Our starting design is a 119-residue nanobody, modelled against a HicA family toxin from a type II toxin-antitoxin system of Gammaproteobacteria.

Target sequence: MGFGRHRPLTYKEVTGVLRKLGFAFRNQEGSHEQWVNPGPPFRKVTVDKPKAPFHGDLIKWMSLQAGVTKKQFYKLLD

Starting design: QLQLVESGGGLVQAGGSLRLSCTASGRTYLMGWFRQGPGKEREFVALISGNGRSTYYADSVKGRFTISRDNAKNTLYLQMNSLKSEDTAVYYCAADEEDNSYEEPFKYWGKGTRVTVSS

In silico complex, binder last:
């Protein structure tokens, strides 16, 4: 049983947050998208669109790549 | 596993041109050039998509540098024109061997090639 605190996020929600963090879509190979913030520091977030809605572990991975905490990531949904 | 070897670095006068190459030992996808100047952190220079059709440049080099690739030769290029002393750095090639790399920012890096721009 989950607590519902950090619900799965849609592709649109995830990419919306990435845009707010200064990331832009730069490359796609197969199902994987590479979102880039040139920095400094240079950061790259991999988004696997077919795995949407994205669950907590994937959100944590993408948050780490984006240079923020999972909490900060969810905060930017507003 | 994937090996990246840069070449083409050297001494060049300000205002001059230089072309860097990076040969990969196998298939690559997203690739980029980075550089590290004396006493500075490594910084982004240019990025190119796996198929070579999309490019992206740091503001400091836009209009002067051109990234390109020849996938038949597994080779990445950086054409550097109108060089300035600020472009003096070791230039690094970076790549992923698969389209879903989660290694930050890239999994594979070359050892670099030195570019010195003199006045």
């Amino acid at each position: 049983m989950g607590f519902g605190r950090h619900r799965p996020l849609t592709y649109k929600e995830v990419t919306g947050v990435l845009r707010k963090l200064g990331f832009a879509f730069r490359n796609q190979e197969g199902s994987h998208e590479q979102w880039v913030n040139p920095g400094p520091p240079f950061r790259k977030v991999t988004v696997d669109k077919p795995k949407a809605p994205f669950h907590g572990d994937l959100i944590k991975w993408m948050s780490l790549q984006a240079g923020v905490t999972k909490k900060q990531f969810y905060k930017l949904l507003d | 596993q994937l090996q990246l070897v840069e070449s083409g670095g050297g001494l060049v006068q300000a205002g001059g041109s230089l072309r860097l190459s990076c040969t990969a030992s196998g298939r690559t996808y997203l690739m980029g050039w980075f550089r590290q100047g004396p006493g500075k952190e490594r910084e982004f220079v240019a990025l190119i998509s796996g198929n070579g059709r999309s490019t992206y440049y740091a503001d400091s080099v836009k209009g002067r540098f051109t990234i390109s690739r020849d996938n038949a030769k597994n080779t990445l290029y950086l054409q550097m024109n109108s060089l300035k002393s600020e472009d003096t750095a070791v230039y690094y090639c970076a790549a992923d061997e698969e389209d879903n790399s989660y290694e930050e920012p890239f999994k594979y890096w070359g050892k670099g090639t030195r570019v010195t721009v003199s006045s």

Every structure and outcome here is a computed prediction, plausible but untested by experiment. Residues are numbered sequentially along each chain, not by an antibody scheme.

The binder lies mainly across the target's strands. Its Tyr29 rests on target Glu29, its Leu30 on Asn27, Gln34 and Lys44, and its Tyr56 on Arg26 and Pro38. Binder Phe34, Phe44, Pro105 and Phe106 gather around Phe42 in a target loop. Binder Asp96 forms a salt bridge with target Lys44, and backbone hydrogen bonds join binder Pro105 and Tyr102 to target Lys44 and Gln65, respectively. Each variant is built on, and compared with, the best design so far, called the parent.

Would Leu30→Thr with Phe106→Asp make the binder better?

Result: Probably not; it looks worse. In the parent, Leu30 lies on the target's strands and Phe106 touches target Phe42 and Lys44. The variant cannot be placed with confidence. Both mutations remove hydrophobic surface, which may explain the loss, but we cannot divide the blame.

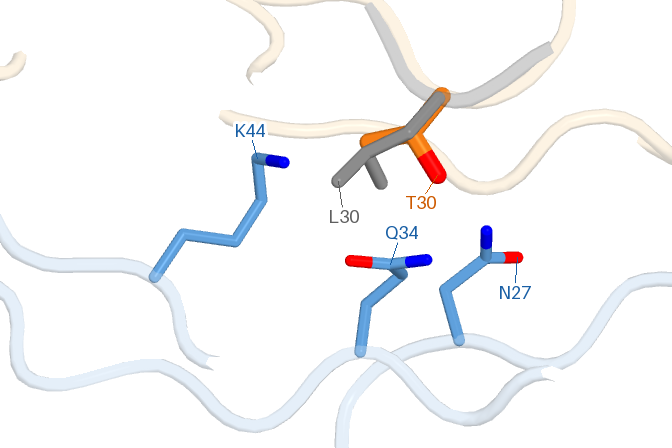
Leu30→Thr on the parent's pose, with the old side chain gray, the new one orange, and target Asn27, Gln34 and Lys44 blue. Each close-up shows one of several predicted models, with close polar atoms joined by dashes; some don't hold up in repeat predictions, and the text doesn't count them.

Is Leu30→Asp with Glu103→Pro positive, negative or null for affinity?

Result: Negative, most likely. Glu103 has no steady contact to lose, whereas Leu30 touches target Asn27, Gln34 and Lys44. No reliable pose emerges, so a penalty for putting a carboxylate there is only a suspicion.

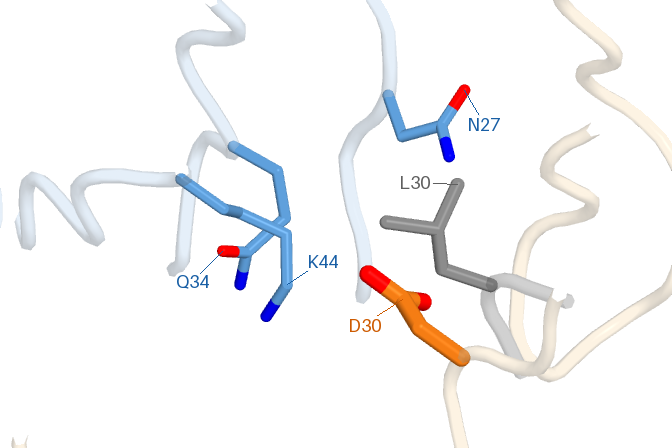
Leu30→Asp beside target Asn27, Gln34 and Lys44.

Is binding to the target enhanced by Ser101→Tyr?

Result: Yes, it is predicted to be greatly enhanced. Serine only grazes target Gln34, Lys44 and Thr46, while tyrosine packs against Thr46 and reaches Leu58 in a target helix. The ring seems to fill space that serine leaves empty. Binder Ser54 also gains a hydrogen bond to the backbone of target Arg26, and binder Asn100 a backbone hydrogen bond to Gln65. This variant becomes the parent.

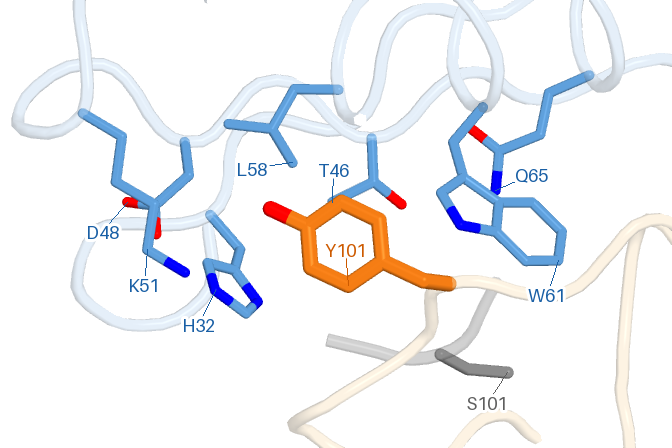
Ser101→Tyr, with the old binder laid onto the new pose, near target Thr46, Leu58 and Trp61.

Can Tyr56→Gln with Asn100→Leu be regarded as beneficial?

Result: No, the pair is predicted to be highly detrimental. In the parent, Tyr56 covers target Arg26, Val36 and Pro38, and Asn100 hydrogen-bonds to target Gln34 and Thr46. Glutamine lacks the broad ring, and leucine's side chain cannot hydrogen-bond. Either loss might explain why the variant finds no convincing position.

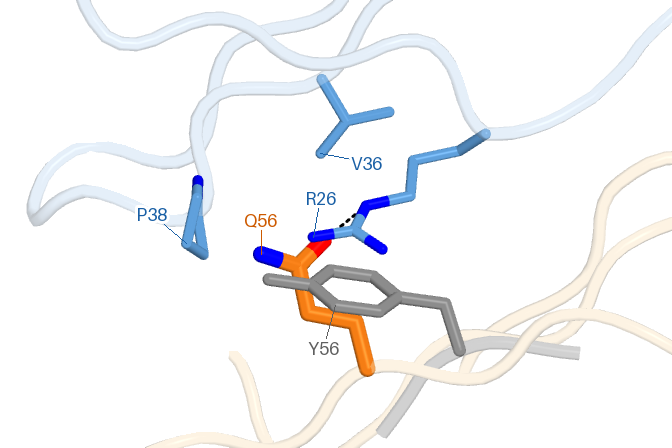
Tyr56→Gln beside target Arg26, Val36 and Pro38.

Is Tyr56→Asp with Glu98→Val deleterious to binding?

Result: Yes, deleterious in the model. Asp56 forms a salt bridge with target Arg26 but gives up tyrosine's packing, and binder Ser54 loses its hydrogen bond. Val98 leans on target His32, where glutamate made a backbone hydrogen bond. A charge pair may be poor payment for the ring, though the valine could share the blame.

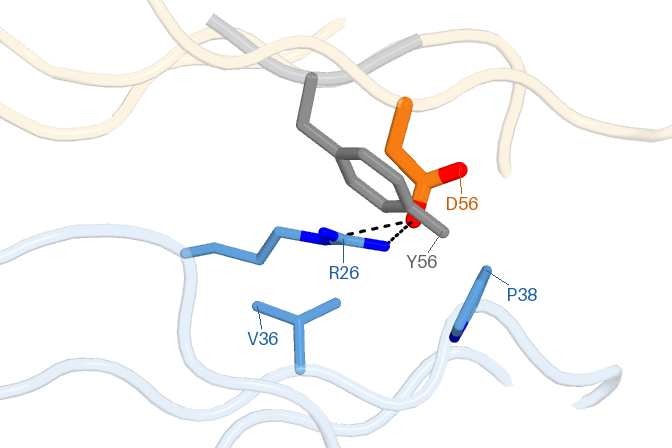
Tyr56→Asp with target Arg26, Val36 and Pro38.

Would a variant with Asp99→Ser and Glu103→Pro bind less well than the parent?

Result: No, it is expected to bind better. Ser99 settles against target His32, which aspartate hardly reached. Pro103 only brushes target Leu64 and Gln65, where glutamate packed against Leu64. Binder Pro105 gains packing on target Lys44, while Ser54 loses its bond to target Arg26. Shedding negative charge or stiffening the binder's loop may help, but neither mutation is isolated. Both are carried forward.

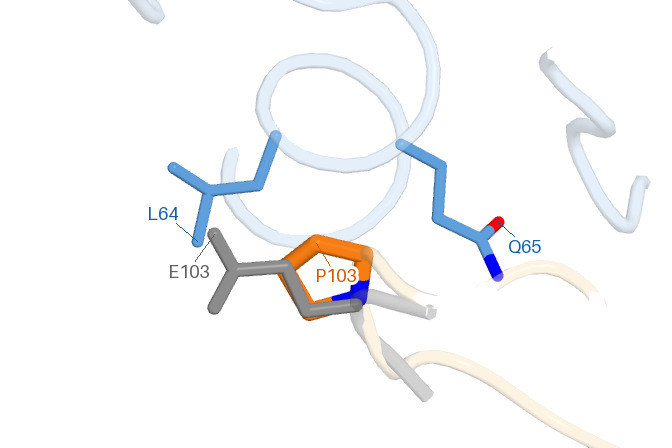
Glu103→Pro beside target Leu64 and Gln65.

Would Leu30→Arg with Phe106→His improve the binder?

Result: Probably not; it looks far worse. Leu30 lies against target Lys44, so arginine could bring like charges together, and histidine is a more polar partner for target Phe42 than Phe106 is. Without a trustworthy pose, both explanations remain inferences.

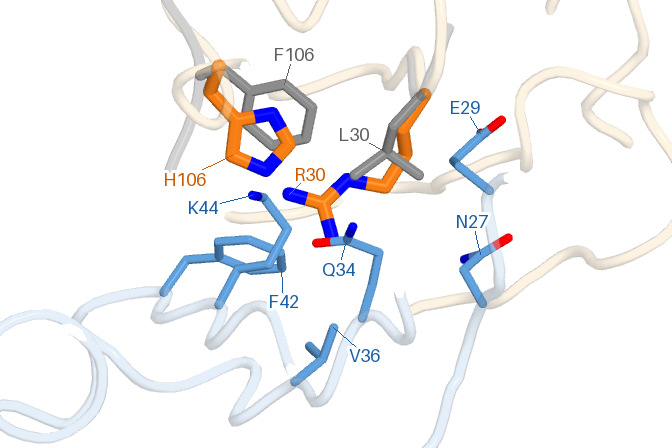
Leu30→Arg and Phe106→His on the parent's pose, near target Asn27, Gln34, Phe42 and Lys44.

How would you rate Leu47→Tyr with Pro105→Met for affinity: positive, negative or null?

Result: Strongly negative, by prediction. Tyr47 keeps leucine's contacts with target Val36 and Phe42 and adds a hydrogen bond to Asn27. Met105 still touches target Phe42, keeps the backbone bond to Lys44, and packs against Arg43 instead of Lys44. Elsewhere some contacts form, while binder Leu30, Phe44 and Ser99 release target Asn27, Pro38 and His32, respectively. This mixed exchange does not readily explain so large a drop.

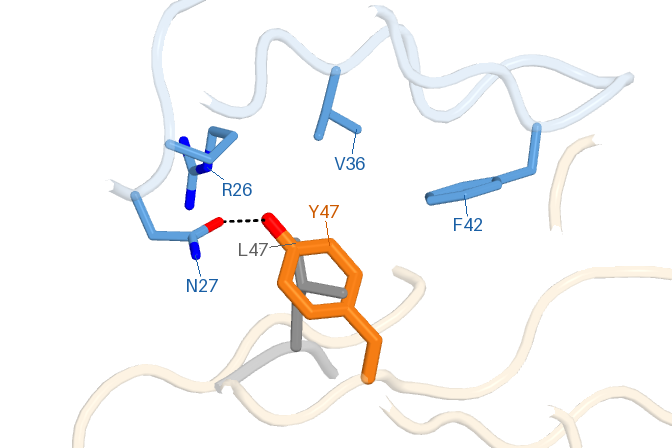
Leu47→Tyr among target Arg26, Asn27, Val36 and Phe42.

Does Leu30→Asp alone enhance binding?

Result: No, predicted binding is diminished. Aspartate keeps contact with target Gln34, loses Asn27 and Lys44, and sits close to the target's negatively charged Glu29. Neighbouring contacts shift too, but with a single mutation we can assign the cost to this position, and charge repulsion is a reasonable reading.

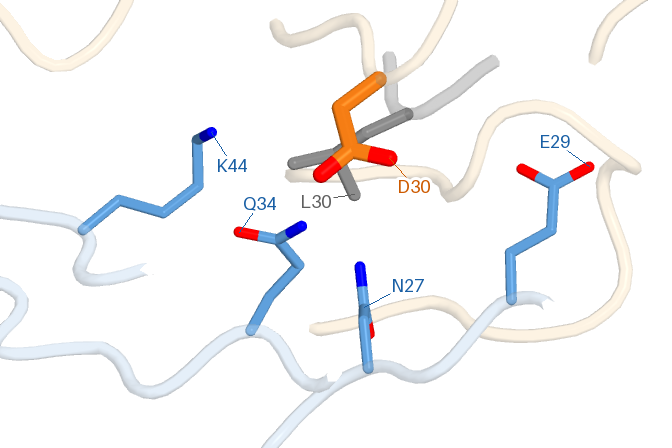
Leu30→Asp with target Asn27, Glu29, Gln34 and Lys44.

Can Leu47→His with Ser49→Tyr be counted as beneficial for engaging the target?

Result: No, the computed effect is severely detrimental. In the parent, Leu47 meets the hydrophobic target residues Val36 and Phe42, and Ser49 skims target Asn27 and Glu29. The variant has no dependable placement. Polarity at 47 or bulk at 49 could be responsible.

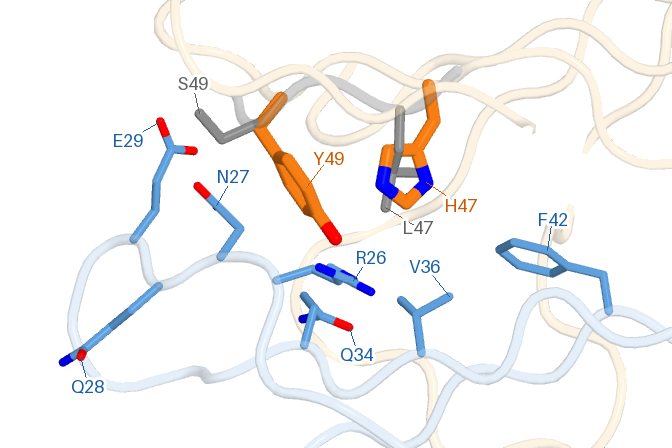
Ser49→Tyr and Leu47→His near target Asn27, Glu29, Val36 and Phe42.

Is Leu30→Tyr deleterious to binding?

Result: Yes, it is predicted to be deleterious. Tyrosine keeps target Asn27 and Gln34 and hydrogen-bonds to the backbone of Gln28, but loses Lys44. Although binder Asn51 and Ser54 gain backbone bonds, binder Phe44 and Tyr56 both leave target Pro38, and Ser99 leaves target His32. Accommodating the larger ring seems to disturb packing elsewhere.

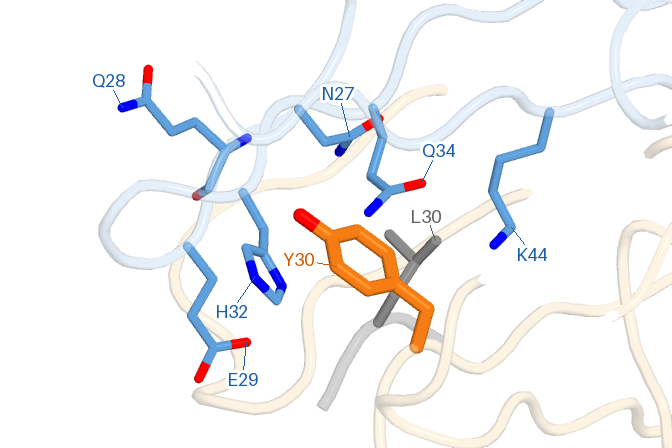
Leu30→Tyr beside target Asn27, Gln28, Gln34 and Lys44.

Would Leu47→Arg with Ser54→Gly bind less well than the parent?

Result: Yes, far less well, according to the model. Ser54 has only a glancing contact with target Arg26, whereas Leu47 sits on target Val36 and Phe42, an unwelcoming place for a charge. That casts suspicion on arginine, but glycine may also loosen its loop, and there is no clear pose to consult.

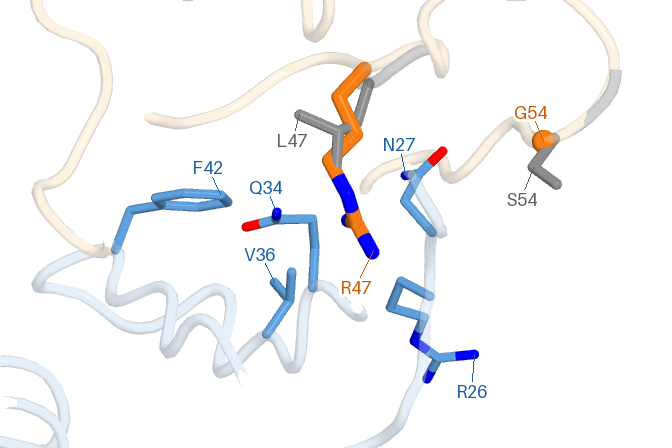
Leu47→Arg and Ser54→Gly on the parent's pose, near target Arg26, Val36 and Phe42.

Would Tyr101→Phe make the binder better?

Result: Probably not; it looks about the same. In this parent, Tyr101 touches target Thr46, Leu58 and Trp61. Phenylalanine keeps Leu58 and Trp61, with some contacts traded elsewhere. We can infer that the ring matters more than its hydroxyl. The parent keeps tyrosine.

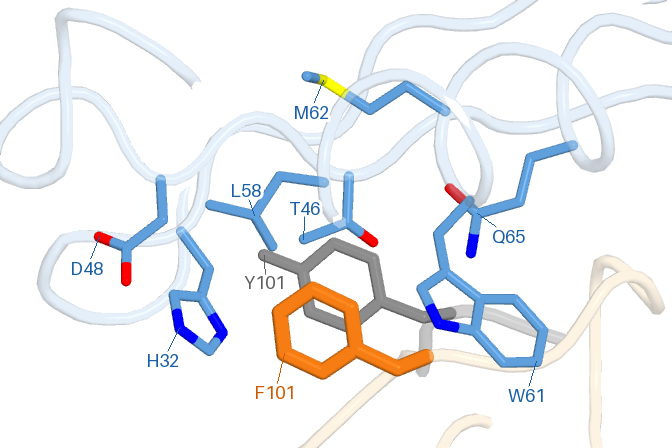
Tyr101→Phe among target Thr46, Leu58 and Trp61.

Is Ser49→His with Tyr101→Asn positive, negative or null for affinity?

Result: Negative, the model suggests. His49 packs along target Asn27, Gln28 and Glu29 and adds hydrogen bonds, much more than serine offered. Asn101, however, scarcely reaches target Trp61 and loses Thr46 and Leu58. Losing the ring plausibly outweighs the gains, although histidine may carry its own cost, since neighbouring Gly50 loses a backbone bond to target Glu29.

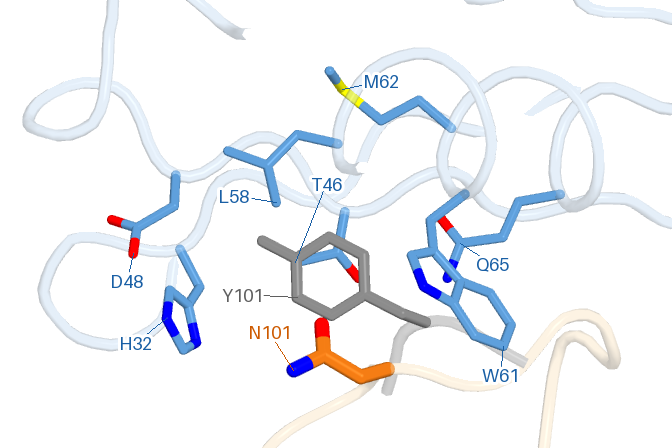
Tyr101→Asn near target Thr46, Leu58 and Trp61.

Is binding enhanced by Ile48→Asp with Tyr101→Leu?

Result: No, it is predicted to be sharply diminished. Ile48 makes no steady target contact, but a charge replacing a hydrophobic framework residue could unsettle the nanobody itself. Leucine may also fit target Leu58 and Trp61 less well than a flat ring does. The modelled complex is too uncertain to distinguish these possibilities.

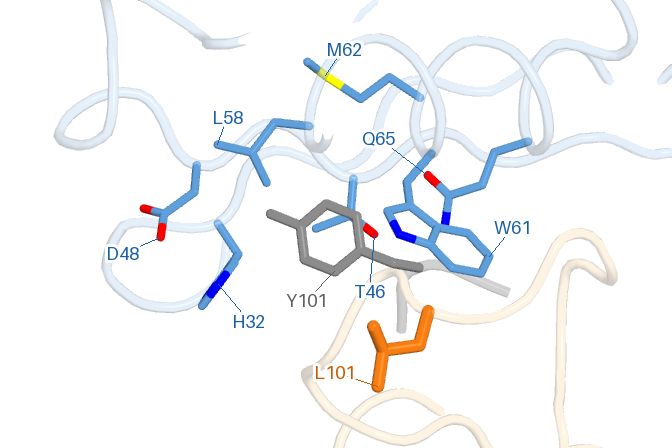
Tyr101→Leu with target Thr46, Leu58 and Trp61.

Can Leu30→Tyr with Phe106→Val be regarded as beneficial?

Result: No, it is expected to be very detrimental. Tyr30 was already unfavorable alone, and with Val106 the drop is larger and no credible pose remains. This suggests that short, branched valine cannot stand in for Phe106 against target Phe42, at least alongside Tyr30.

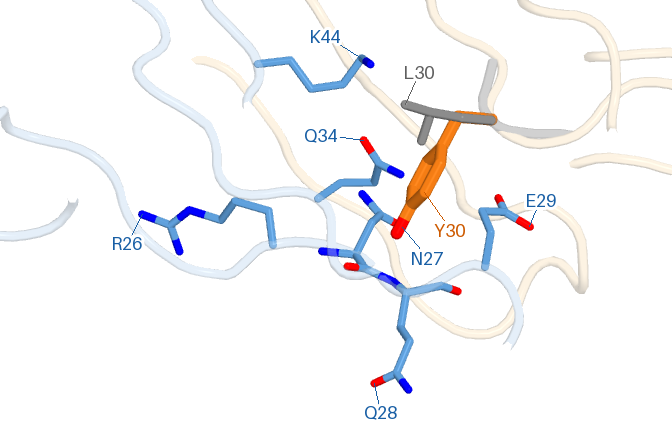
Leu30→Tyr on the parent's pose, near target Asn27, Glu29, Gln34 and Lys44.

Is Leu30→Ser with Ser99→Pro deleterious to binding?

Result: No; it is predicted to be advantageous. Ser30 gives up leucine's packing and just grazes target Gln34, while Pro99 maintains the contact with target His32. Binder Tyr101 extends its packing to target Met62 and Gln65, and binder Asn51 gains a backbone bond to Glu29. In exchange, Pro105 stops packing against target Lys44, and Phe106 against target Phe42. Perhaps a small, neutral residue lets the binder settle while proline steadies the loop bearing Tyr101, but neither can take sole credit. Both mutations enter the parent.

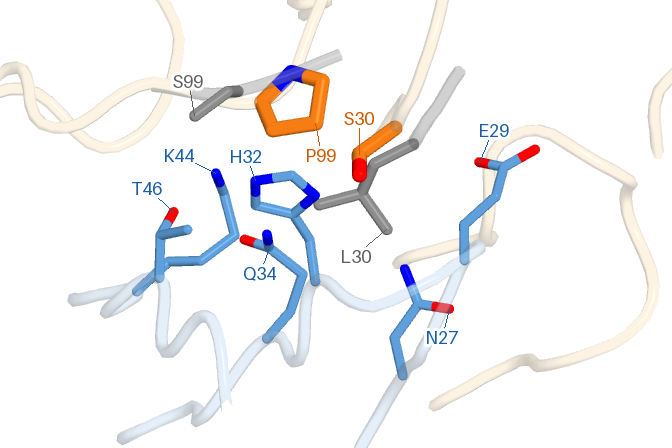
Leu30→Ser and Ser99→Pro near target Asn27, His32, Gln34 and Lys44.

Would Ser30→Asp with Pro103→Gln bind less well than this parent?

Result: Yes, it is predicted to bind much less well. Asp30 makes a salt bridge with target Lys44 but again lies near Glu29. Gln103 gains a backbone bond to target Gln65, which proline only brushed. Meanwhile, binder Tyr101 loses target Trp61, Met62 and Gln65. The new polar contacts apparently cannot make up for repulsion and lost aromatic packing.

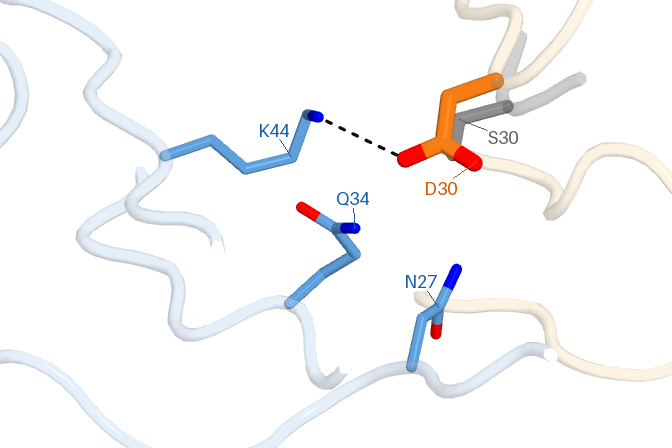
Ser30→Asp beside target Asn27, Gln34 and Lys44.

Would Tyr29→Arg with Pro105→Glu make the binder better?

Result: Probably not; it looks much worse. Tyr29 rests on target Glu29, and Pro105 touches target Phe42 and makes a backbone bond to Lys44. On paper the new charges complement Glu29 and Lys44, yet the model cannot settle on a pose. The shapes of the original side chains may matter more than charge matching.

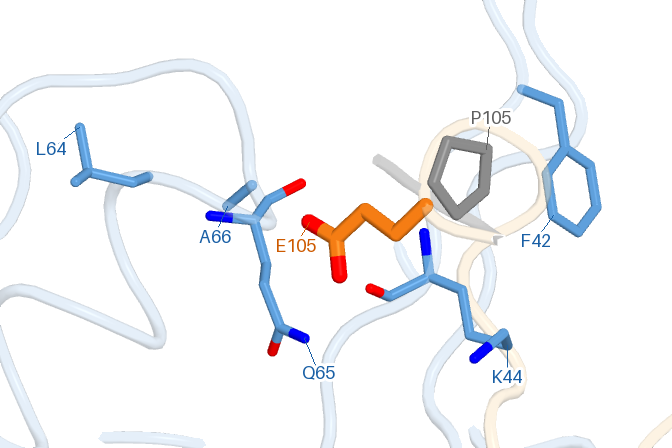
Pro105→Glu on the parent's pose, near target Phe42, Lys44 and Gln65.

The best design of the series carries Leu30→Ser, Asp99→Pro, Ser101→Tyr and Glu103→Pro relative to the start. It ranks far above the starting design, and its interface is predicted with confidence.

Final design: QLQLVESGGGLVQAGGSLRLSCTASGRTYSMGWFRQGPGKEREFVALISGNGRSTYYADSVKGRFTISRDNAKNTLYLQMNSLKSEDTAVYYCAADEEPNYYPEPFKYWGKGTRVTVSS

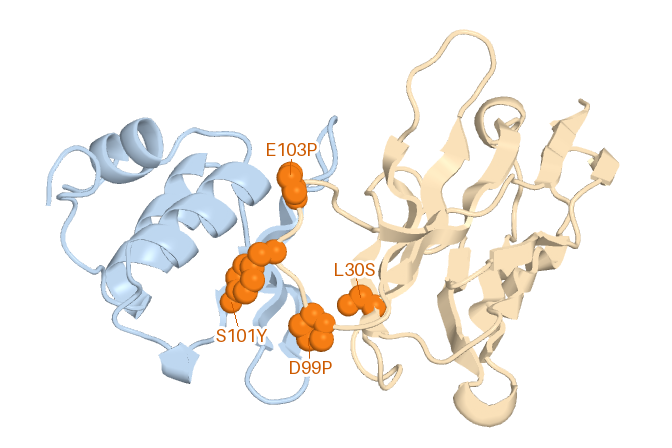
The whole final complex, with the target pale blue, the binder pale orange, and side chains that differ from the start as orange spheres.

So what does this target want from a binder? The predictions most clearly favor an aromatic ring at binder position 101, lying against target Thr46 and the helical residues Leu58, Trp61, Met62 and Gln65. Tyrosine and phenylalanine perform about equally where compared. Around that ring, the favored loop has prolines at 99 and 103, each introduced with another mutation. It is anchored by backbone hydrogen bonds from Asn100, Tyr102 and Pro105, and by the salt bridge from Asp96 to target Lys44.

The predictions also favor hydrophobic cover for target Val36, Pro38 and Phe42, supplied in the best design by binder Phe34, Phe44, Tyr56 and Pro105. Binder Tyr29, Leu47 and Phe106 look worth keeping too, though the evidence comes from paired mutations. At position 30, small neutral serine is favored in company with Pro99, while a bulky ring, or an acid near target Glu29, is best avoided. Be wary as well of trading aromatic packing for a salt bridge or extra hydrogen bonds, since variants that gain such contacts can still be predicted to bind worse.